Client: The target is the enamine deaminase RidA from Actinomycetes: MLVAKINERLSDIPGVAPGFGYAHAVTTSNGLAFVSGQIAVDADGNLVGANDLAAQTRQALTNLQNVLHALGADWTDLVKLTWFVTDTSGLQDLRDVRDEFLRPALGDQPNPASSLVQVAGLFRPEFLVEVEAVVAVGESGR

The starting minibinder is: NNEKLTFKFKSGGRQTISKSRLESMSDRRLKRLVEYLLENVKSPEDREKAEKAYEYILEERRKAA

In silico complex, binder last:
Amino acid sequence: MLVAKINERLSDIPGVAPGFGYAHAVTTSNGLAFVSGQIAVDADGNLVGANDLAAQTRQALTNLQNVLHALGADWTDLVKLTWFVTDTSGLQDLRDVRDEFLRPALGDQPNPASSLVQVAGLFRPEFLVEVEAVVAVGESGR
Amino acid sequence: NNEKLTFKFKSGGRQTISKSRLESMSDRRLKRLVEYLLENVKSPEDREKAEKAYEYILEERRKAA
Repeated sequence: MLVAKINERLSDIPGVAPGFGYAHAVTTSNGLAFVSGQIAVDADGNLVGANDLAAQTRQALTNLQNVLHALGADWTDLVKLTWFVTDTSGLQDLRDVRDEFLRPALGDQPNPASSLVQVAGLFRPEFLVEVEAVVAVGESGR
Repeated sequence: NNEKLTFKFKSGGRQTISKSRLESMSDRRLKRLVEYLLENVKSPEDREKAEKAYEYILEERRKAA
């Protein structure tokens, strides 16, 4: 019987503020990684882009990119993105920034699976967006 | 057989990676991870550790080809 096991817990990602009480990514023996939601803080934990969805999206994706690189992965390894936003008006700013990151890496390949939901609030009121990911990081079995 | 390698970063903190994960990675992913480690590890010893792991895996793949 095959049982998925935890391989690594990555808490320290160069360029990304440390998580308080969580790992930034956890890998499994089945070849998947689960990446914790990234928000618009820089490496020192300071908010980037007050009241600016595009700037916050860019910082969150920069953080996600650093986590991907720590996994030996890149945007082509994304299985799914899940977006949490506090306001759905103006989502085109989020989509434009997403495409700045994804299109160069993916070219003509389809985007990963994606969900976007509006929530009542994030960790603090000034955060407008959070993004988490599931990432392919190896082959299961062989 | 799940021996682990630990790498300490210039920024503080560390990453521990199992040898089985390294061995399961495609050439592309392995190269990216090793480049990431070489850029971020603090000590010459950890840089050498990353290089030796990379060279070992590539040699084993070459023998199996």

Consultant: All structures and binding effects here are computed, and none has been tested experimentally.

Client: What do p.Phe9Tyr, p.Arg21Lys and p.Asn40Gln do to the binder?

Consultant: Phe9 and Asn40 rest against target Pro14, while Arg21 forms a salt bridge with target Glu8 and hydrogen-bonds to the Leu71 backbone. Predicted binding is reduced, so the starting design remains the parent. The model cannot place this variant reliably, leaving the cause unclear.

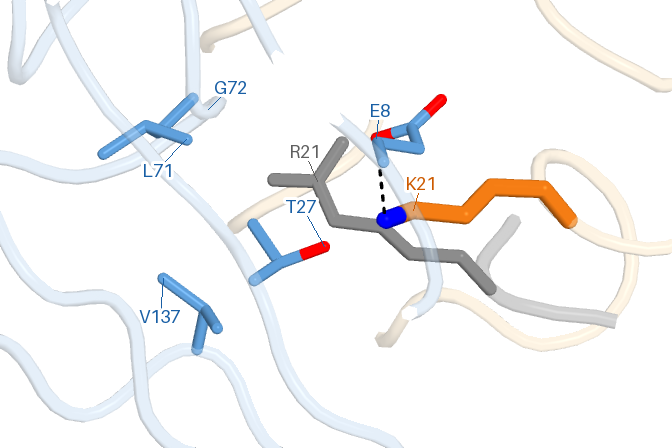
p.Arg21Lys near target Glu8, Leu71 and Gly72, with the old side chain gray, the new one orange and target residues blue. Dashes in these pictures mark polar contacts in a single prediction; the text follows the consensus of the predictions, so the two can differ.

Client: And p.Gln15Arg?

Consultant: Gln15, on the binder's second strand, touches target Leu10 and hydrogen-bonds to the Ala70 backbone. Computed binding goes up, making this the new parent. Arginine keeps both contacts and adds a salt bridge to target Glu8, which binder Arg21 releases. Its long, positive side chain probably suits this mix of hydrophobic and acidic neighbors.

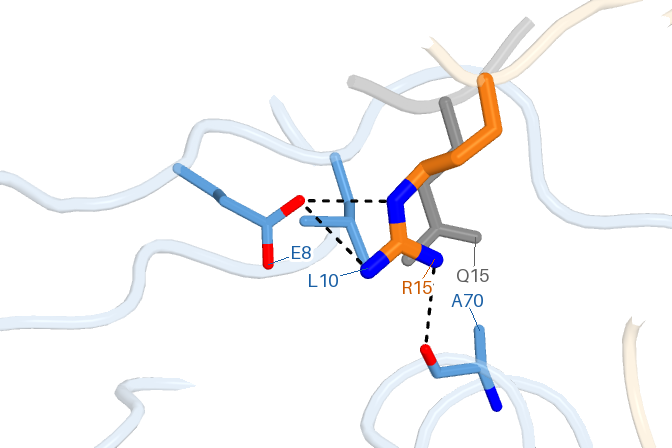
p.Gln15Arg with target Glu8, Leu10 and Ala70.

Client: What about p.Met25Gly, p.Ser26Leu and p.Tyr36Phe?

Consultant: Loop residues Met25 and Ser26 graze the target around Glu139; Tyr36, in the second helix, lies against target Pro14, His69 and Ala70. The variant is predicted to diminish binding and is dropped. Phe36 keeps those partners, but the loop loses touch and the binder shifts, giving up Arg14's backbone bond to target Asp12. Glycine may loosen the loop, though no mutation is isolated.

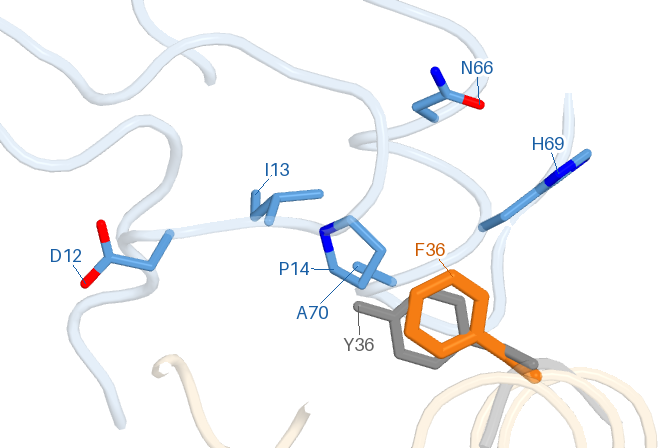
p.Tyr36Phe with target Pro14, His69 and Ala70.

Client: How do p.Ile17Lys, p.Arg61Gln and p.Ala65Glu fare?

Consultant: Ile17 leans on target Glu8, Arg61 brushes target Arg142, and Ala65 has no lasting contact. Computed binding goes down sharply, and the parent stays. No dependable complex emerges. Position 17 is a suspect because it has the firmest contact of the three.

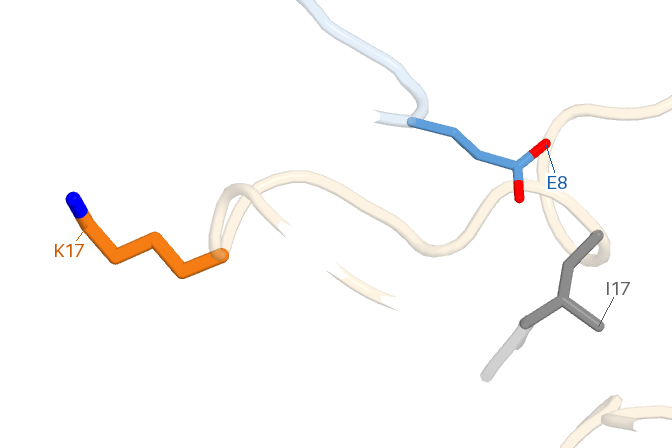
p.Ile17Lys, overlaid on the parent's pose, near target Glu8.

Client: What if p.Phe9Tyr comes alone?

Consultant: Phe9, on the first strand, contacts target Pro14. Predicted binding is improved, and Tyr9 is carried forward. It keeps Pro14 and also reaches target Asp12, so a ring with a polar tip seems to suit this loop. Elsewhere, binder Ser24 and Ser26 gain backbone bonds to target Ser140 and Gly138.

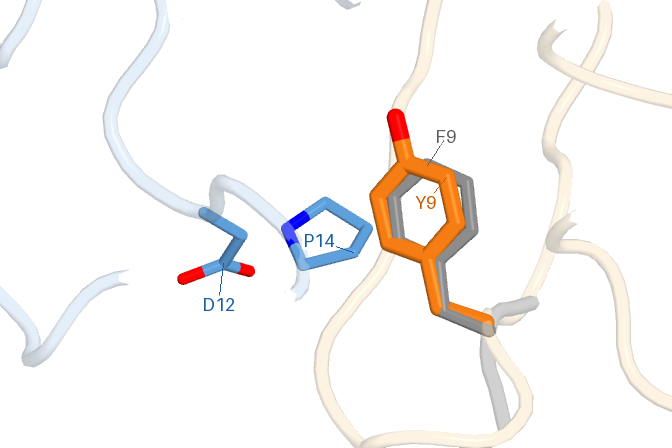
p.Phe9Tyr with target Asp12 and Pro14.

Client: What follows from p.Ser11Tyr, p.Arg15His and p.Ser24Lys?

Consultant: Ser11 skims target Pro14, Arg15 engages target Glu8, Leu10 and Ala70, and Ser24 has its backbone bond to Ser140. By the model, this variant is much less likely to bind, and it is discarded. Its placement is uncertain. Shorter, mostly neutral histidine would struggle to replace Arg15's salt bridge, but the other mutations may contribute.

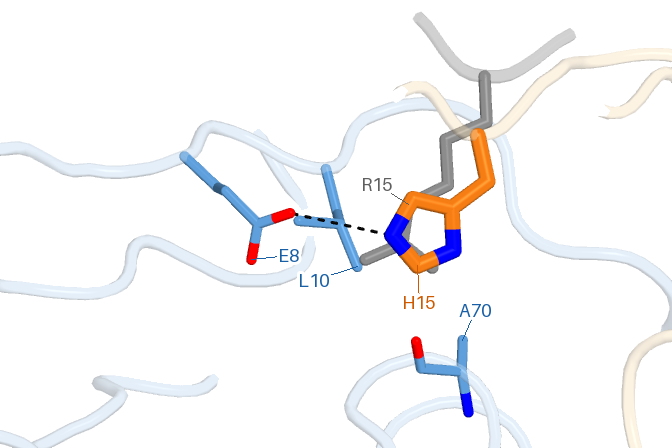
p.Arg15His near target Glu8, Leu10 and Ala70.

Client: And p.Ile17Trp, p.Ser26Met and p.Arg29Leu?

Consultant: Ile17 meets target Glu8, and Ser26 meets target Gly138. Arg29, in the second helix, pairs with target Glu8, bonds to the Leu71 backbone and lies along Gly72, Val137 and Gly138. Predicted binding is greatly reduced, so the parent stands. No credible arrangement is found. Leucine cannot make arginine's side-chain hydrogen bonds, and tryptophan may crowd the strand.

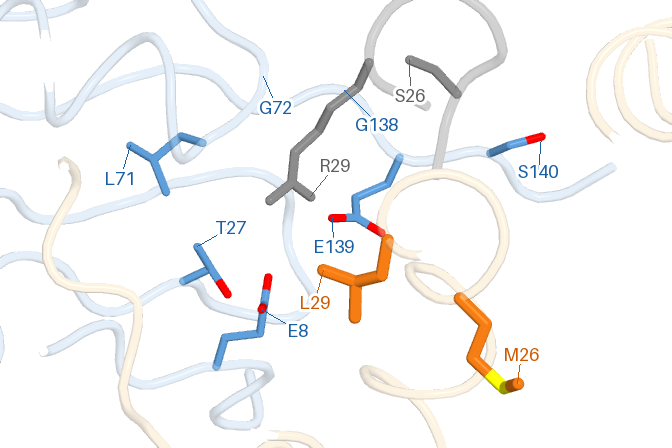
p.Arg29Leu and p.Ser26Met, overlaid on the parent's pose, near target Glu8, Leu71 and Gly138.

Client: What about p.Leu33Phe, p.Tyr36Asn and p.Ala64Lys?

Consultant: Leu33 lightly touches target Ala70 and Gly72, Tyr36 covers target Pro14, His69 and Ala70, and Ala64 grazes target Arg142. Predicted binding is essentially unchanged, and none is kept. Asn36 retains only His69, Phe33 remains marginal and Lys64 has no stable partner. The ring at 36 appears dispensable in this combination.

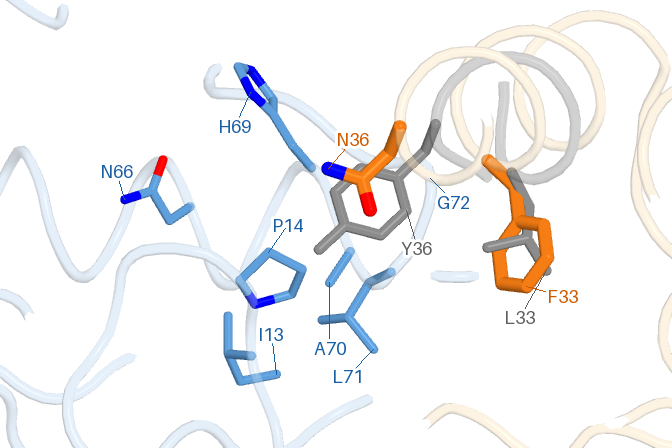
p.Tyr36Asn and p.Leu33Phe near target Pro14, His69, Ala70 and Gly72.

Client: Does p.Leu58Arg matter?

Consultant: Leu58, in the third helix, has no persistent target contact. Computed binding holds about level, and leucine stays. Arginine finds no partner either, which probably explains the indifference.

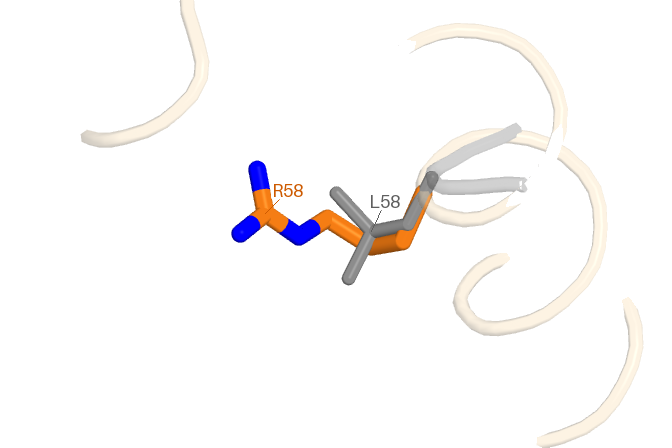
p.Leu58Arg, with no target residue close enough to draw.

Client: How about p.Arg14Ser, p.Arg21His and p.Ser26Ile?

Consultant: Arg14 bonds through its backbone to target Asp12, Arg21 now hydrogen-bonds to target Asn7, and Ser26 bonds to target Gly138. Predicted binding is about the same, so the parent is retained. Ser14 preserves its bond, and His21 adds target Glu8 and Glu139. Ile26 loses its backbone bond, and binder Arg28 and Arg29 each lose a salt bridge. Gains and losses may cancel.

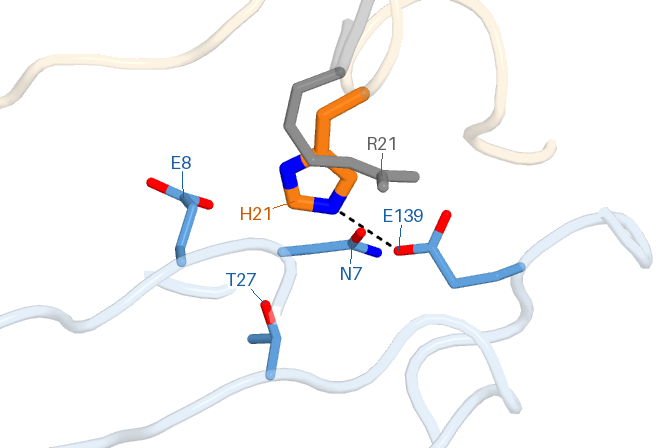
p.Arg21His with target Asn7, Glu8 and Glu139.

Client: And p.Ile17Thr?

Consultant: Ile17 sits against target Glu8. Computed binding hardly moves, and isoleucine remains. Threonine only brushes Glu8, and binder Arg29 loses its salt bridge to that residue, suggesting neither contact is crucial.

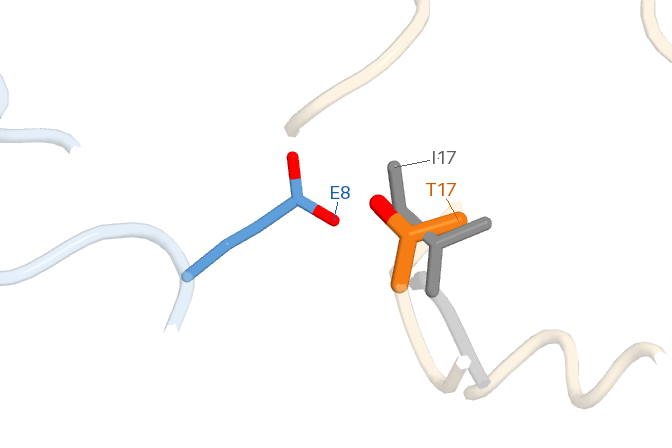
p.Ile17Thr beside target Glu8.

Client: What happens with p.Arg29Lys, p.Leu33Phe and p.Tyr36Glu?

Consultant: Arg29 holds target Glu8 and the Leu71 backbone, Leu33 skims target Ala70 and Gly72, and Tyr36 covers the Pro14 patch. This set is predicted to diminish binding severely and is rejected. The model settles on no trustworthy complex. Phe33 was tolerated earlier, so suspicion falls on lysine, which lacks arginine's branched hydrogen-bonding group, or on glutamate's charge beside a largely nonpolar patch.

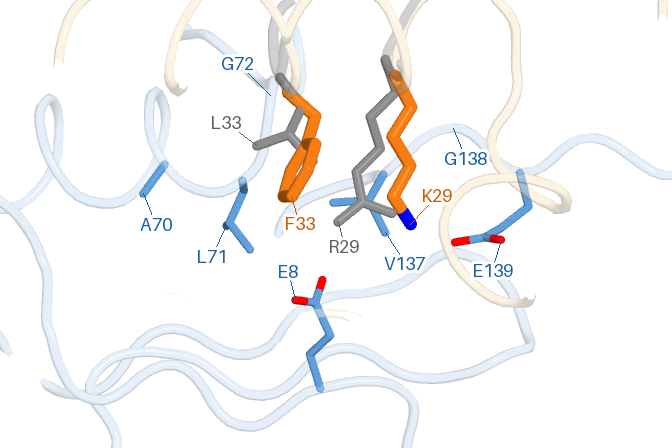
p.Arg29Lys and p.Leu33Phe, overlaid on the parent's pose, near target Glu8, Leu71 and Gly72.

Client: What about p.Arg21Leu, p.Arg28Met and p.Tyr36Phe?

Consultant: Arg21 bonds to target Asn7, Arg28 engages target Asp74, Thr76 and Asp77, and Tyr36 contacts target Pro14, His69 and Ala70. The combination is predicted to boost binding and becomes the parent. Leu21 nestles against Asn7 and Glu8, Phe36 keeps the ring's partners, and Met28 loses contact. Binder Arg29 trades its Glu8 salt bridge for a bond to the target's Val137 backbone, while the backbone bonds of binder Ser24 and Ser26 disappear. Better packing may outweigh the losses, but no single mutation can be credited.

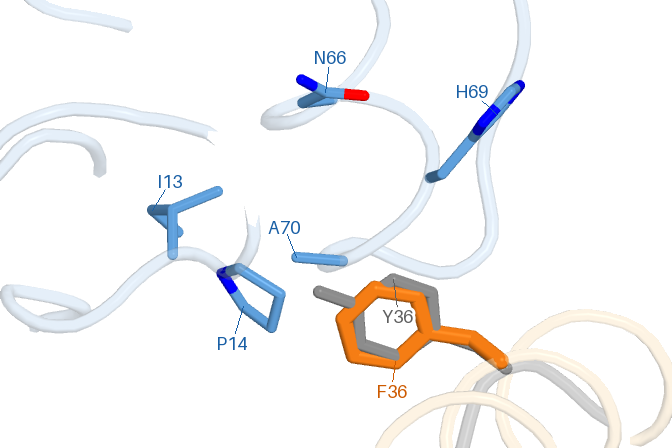
p.Tyr36Phe beside target Pro14, His69 and Ala70.

Client: And p.Arg14Ile?

Consultant: Arg14 has its backbone bond to target Asp12. Predicted binding is effectively unchanged, so arginine stays. Isoleucine makes the same bond, which needs no particular side chain.

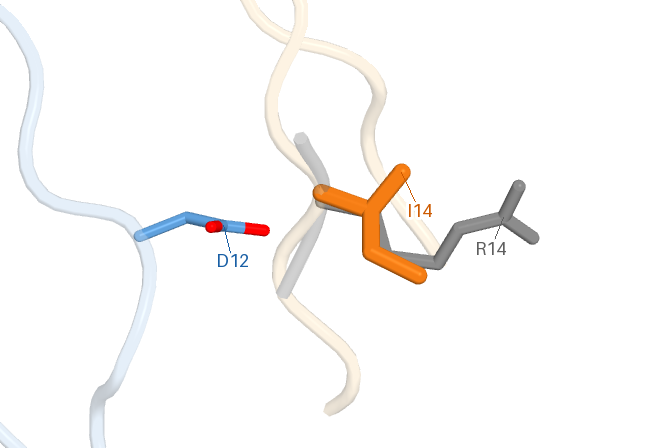
p.Arg14Ile beside target Asp12.

Client: What does p.Arg32Leu do?

Consultant: Arg32, in the second helix, rests on target Gly72 and forms salt bridges with Asp74 and Asp77. By the model, the variant is less likely to bind, and it is set aside. Leucine keeps Gly72 but loses both bridges. With Arg28 already replaced, this probably leaves the acidic pair without a positive partner.

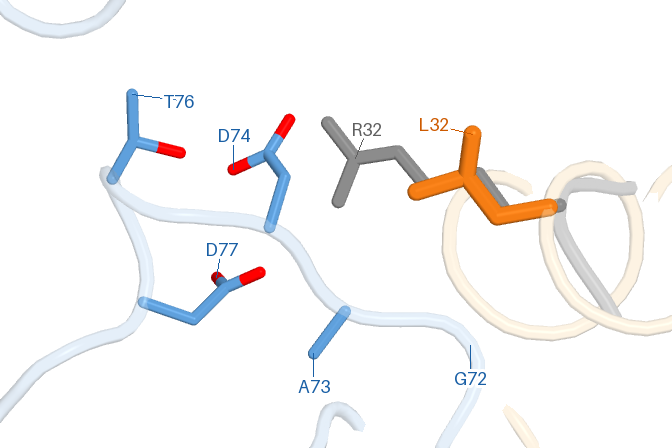
p.Arg32Leu with target Gly72, Asp74 and Asp77.

Client: How does p.Arg14Lys compare?

Consultant: The parent's Arg14 holds target Asp12 by the main chain. Computed binding stays similar, and the mutation is not adopted. Lysine preserves that bond, and binder Arg29 loses its bond to target Val137 at no evident cost.

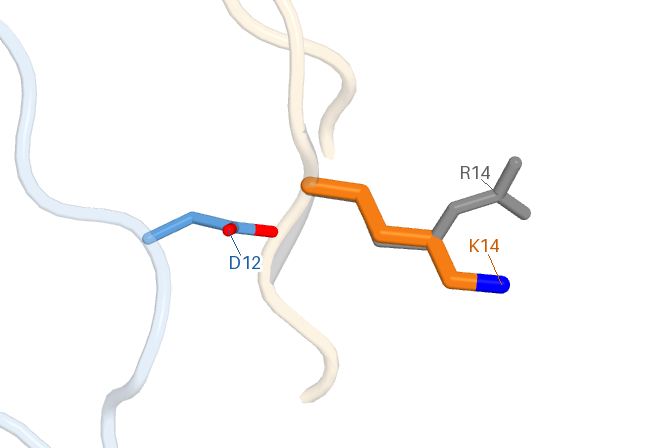
p.Arg14Lys beside target Asp12.

Client: And p.Arg29Gln, p.Leu33Tyr and p.Phe36Ser?

Consultant: Arg29 bonds to the backbone of target Leu71 and Val137, Leu33 grazes target Ala70 and Gly72, and Phe36 covers the Pro14 patch. Computed binding goes down steeply; the parent is kept. The binder cannot be positioned with confidence. Every variant replacing Arg29 behaves this way, which implicates that residue, although it never changes alone.

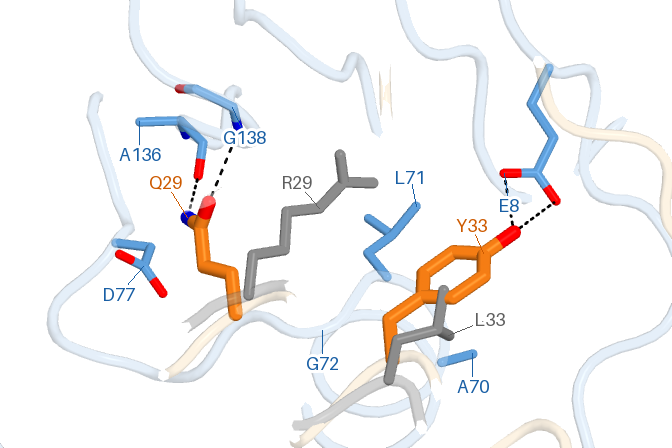
p.Arg29Gln and p.Leu33Tyr near target Ala70, Leu71 and Gly72.

Client: What about p.Arg14Ala?

Consultant: Arg14's contact is again the backbone bond to target Asp12. Predicted binding shows no real change, and arginine is retained. Even alanine maintains the bond, so the main chain appears to do the work.

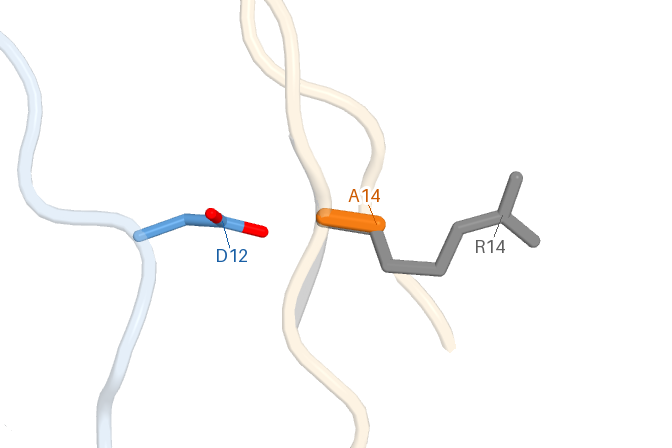
p.Arg14Ala beside target Asp12.

Client: Which design is best overall?

Consultant: The one carrying p.Phe9Tyr, p.Gln15Arg, p.Arg21Leu, p.Arg28Met and p.Tyr36Phe. Its interface is modeled confidently, and its predicted binding is far better than the starting design's.

Its sequence is: NNEKLTFKYKSGGRRTISKSLLESMSDMRLKRLVEFLLENVKSPEDREKAEKAYEYILEERRKAA

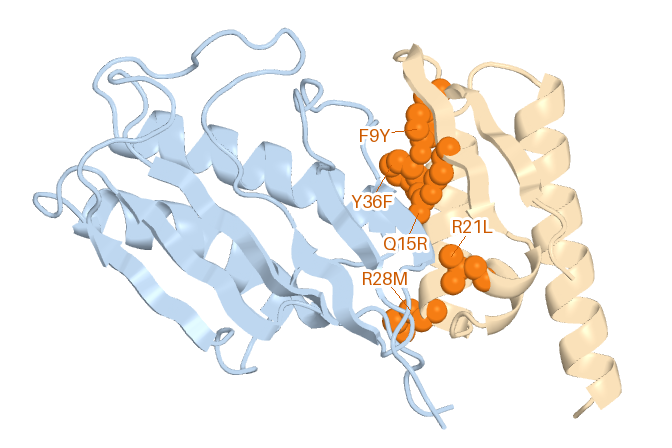
The final complex, with the target pale blue, the binder pale orange and side chains differing from the start as orange spheres.

Client: What does this target want from a binder?

Consultant: The predictions favor strands that meet the target from Glu8 to Pro14, and a helix lying along His69 to Asp77. On the binder's strands, the best-supported choices are Tyr9, against target Asp12 and Pro14, and Arg15, spanning target Glu8, Leu10 and Ala70. Position 14 supplies a backbone bond and accepts varied side chains, while 17 tolerates isoleucine or threonine.

In the binder's helices, the predictions favor Arg32 for target Asp74 and Asp77 and, less certainly, Arg29 for the backbone of target Leu71 and Val137. Leu21, Met28 and Phe36 are supported only as a set, with the ring covering target Pro14, His69 and Ala70.

They argue against removing the charge at 32 and, from combined mutations only, against replacing Arg15 or Arg29 or putting lysine or tryptophan at 17.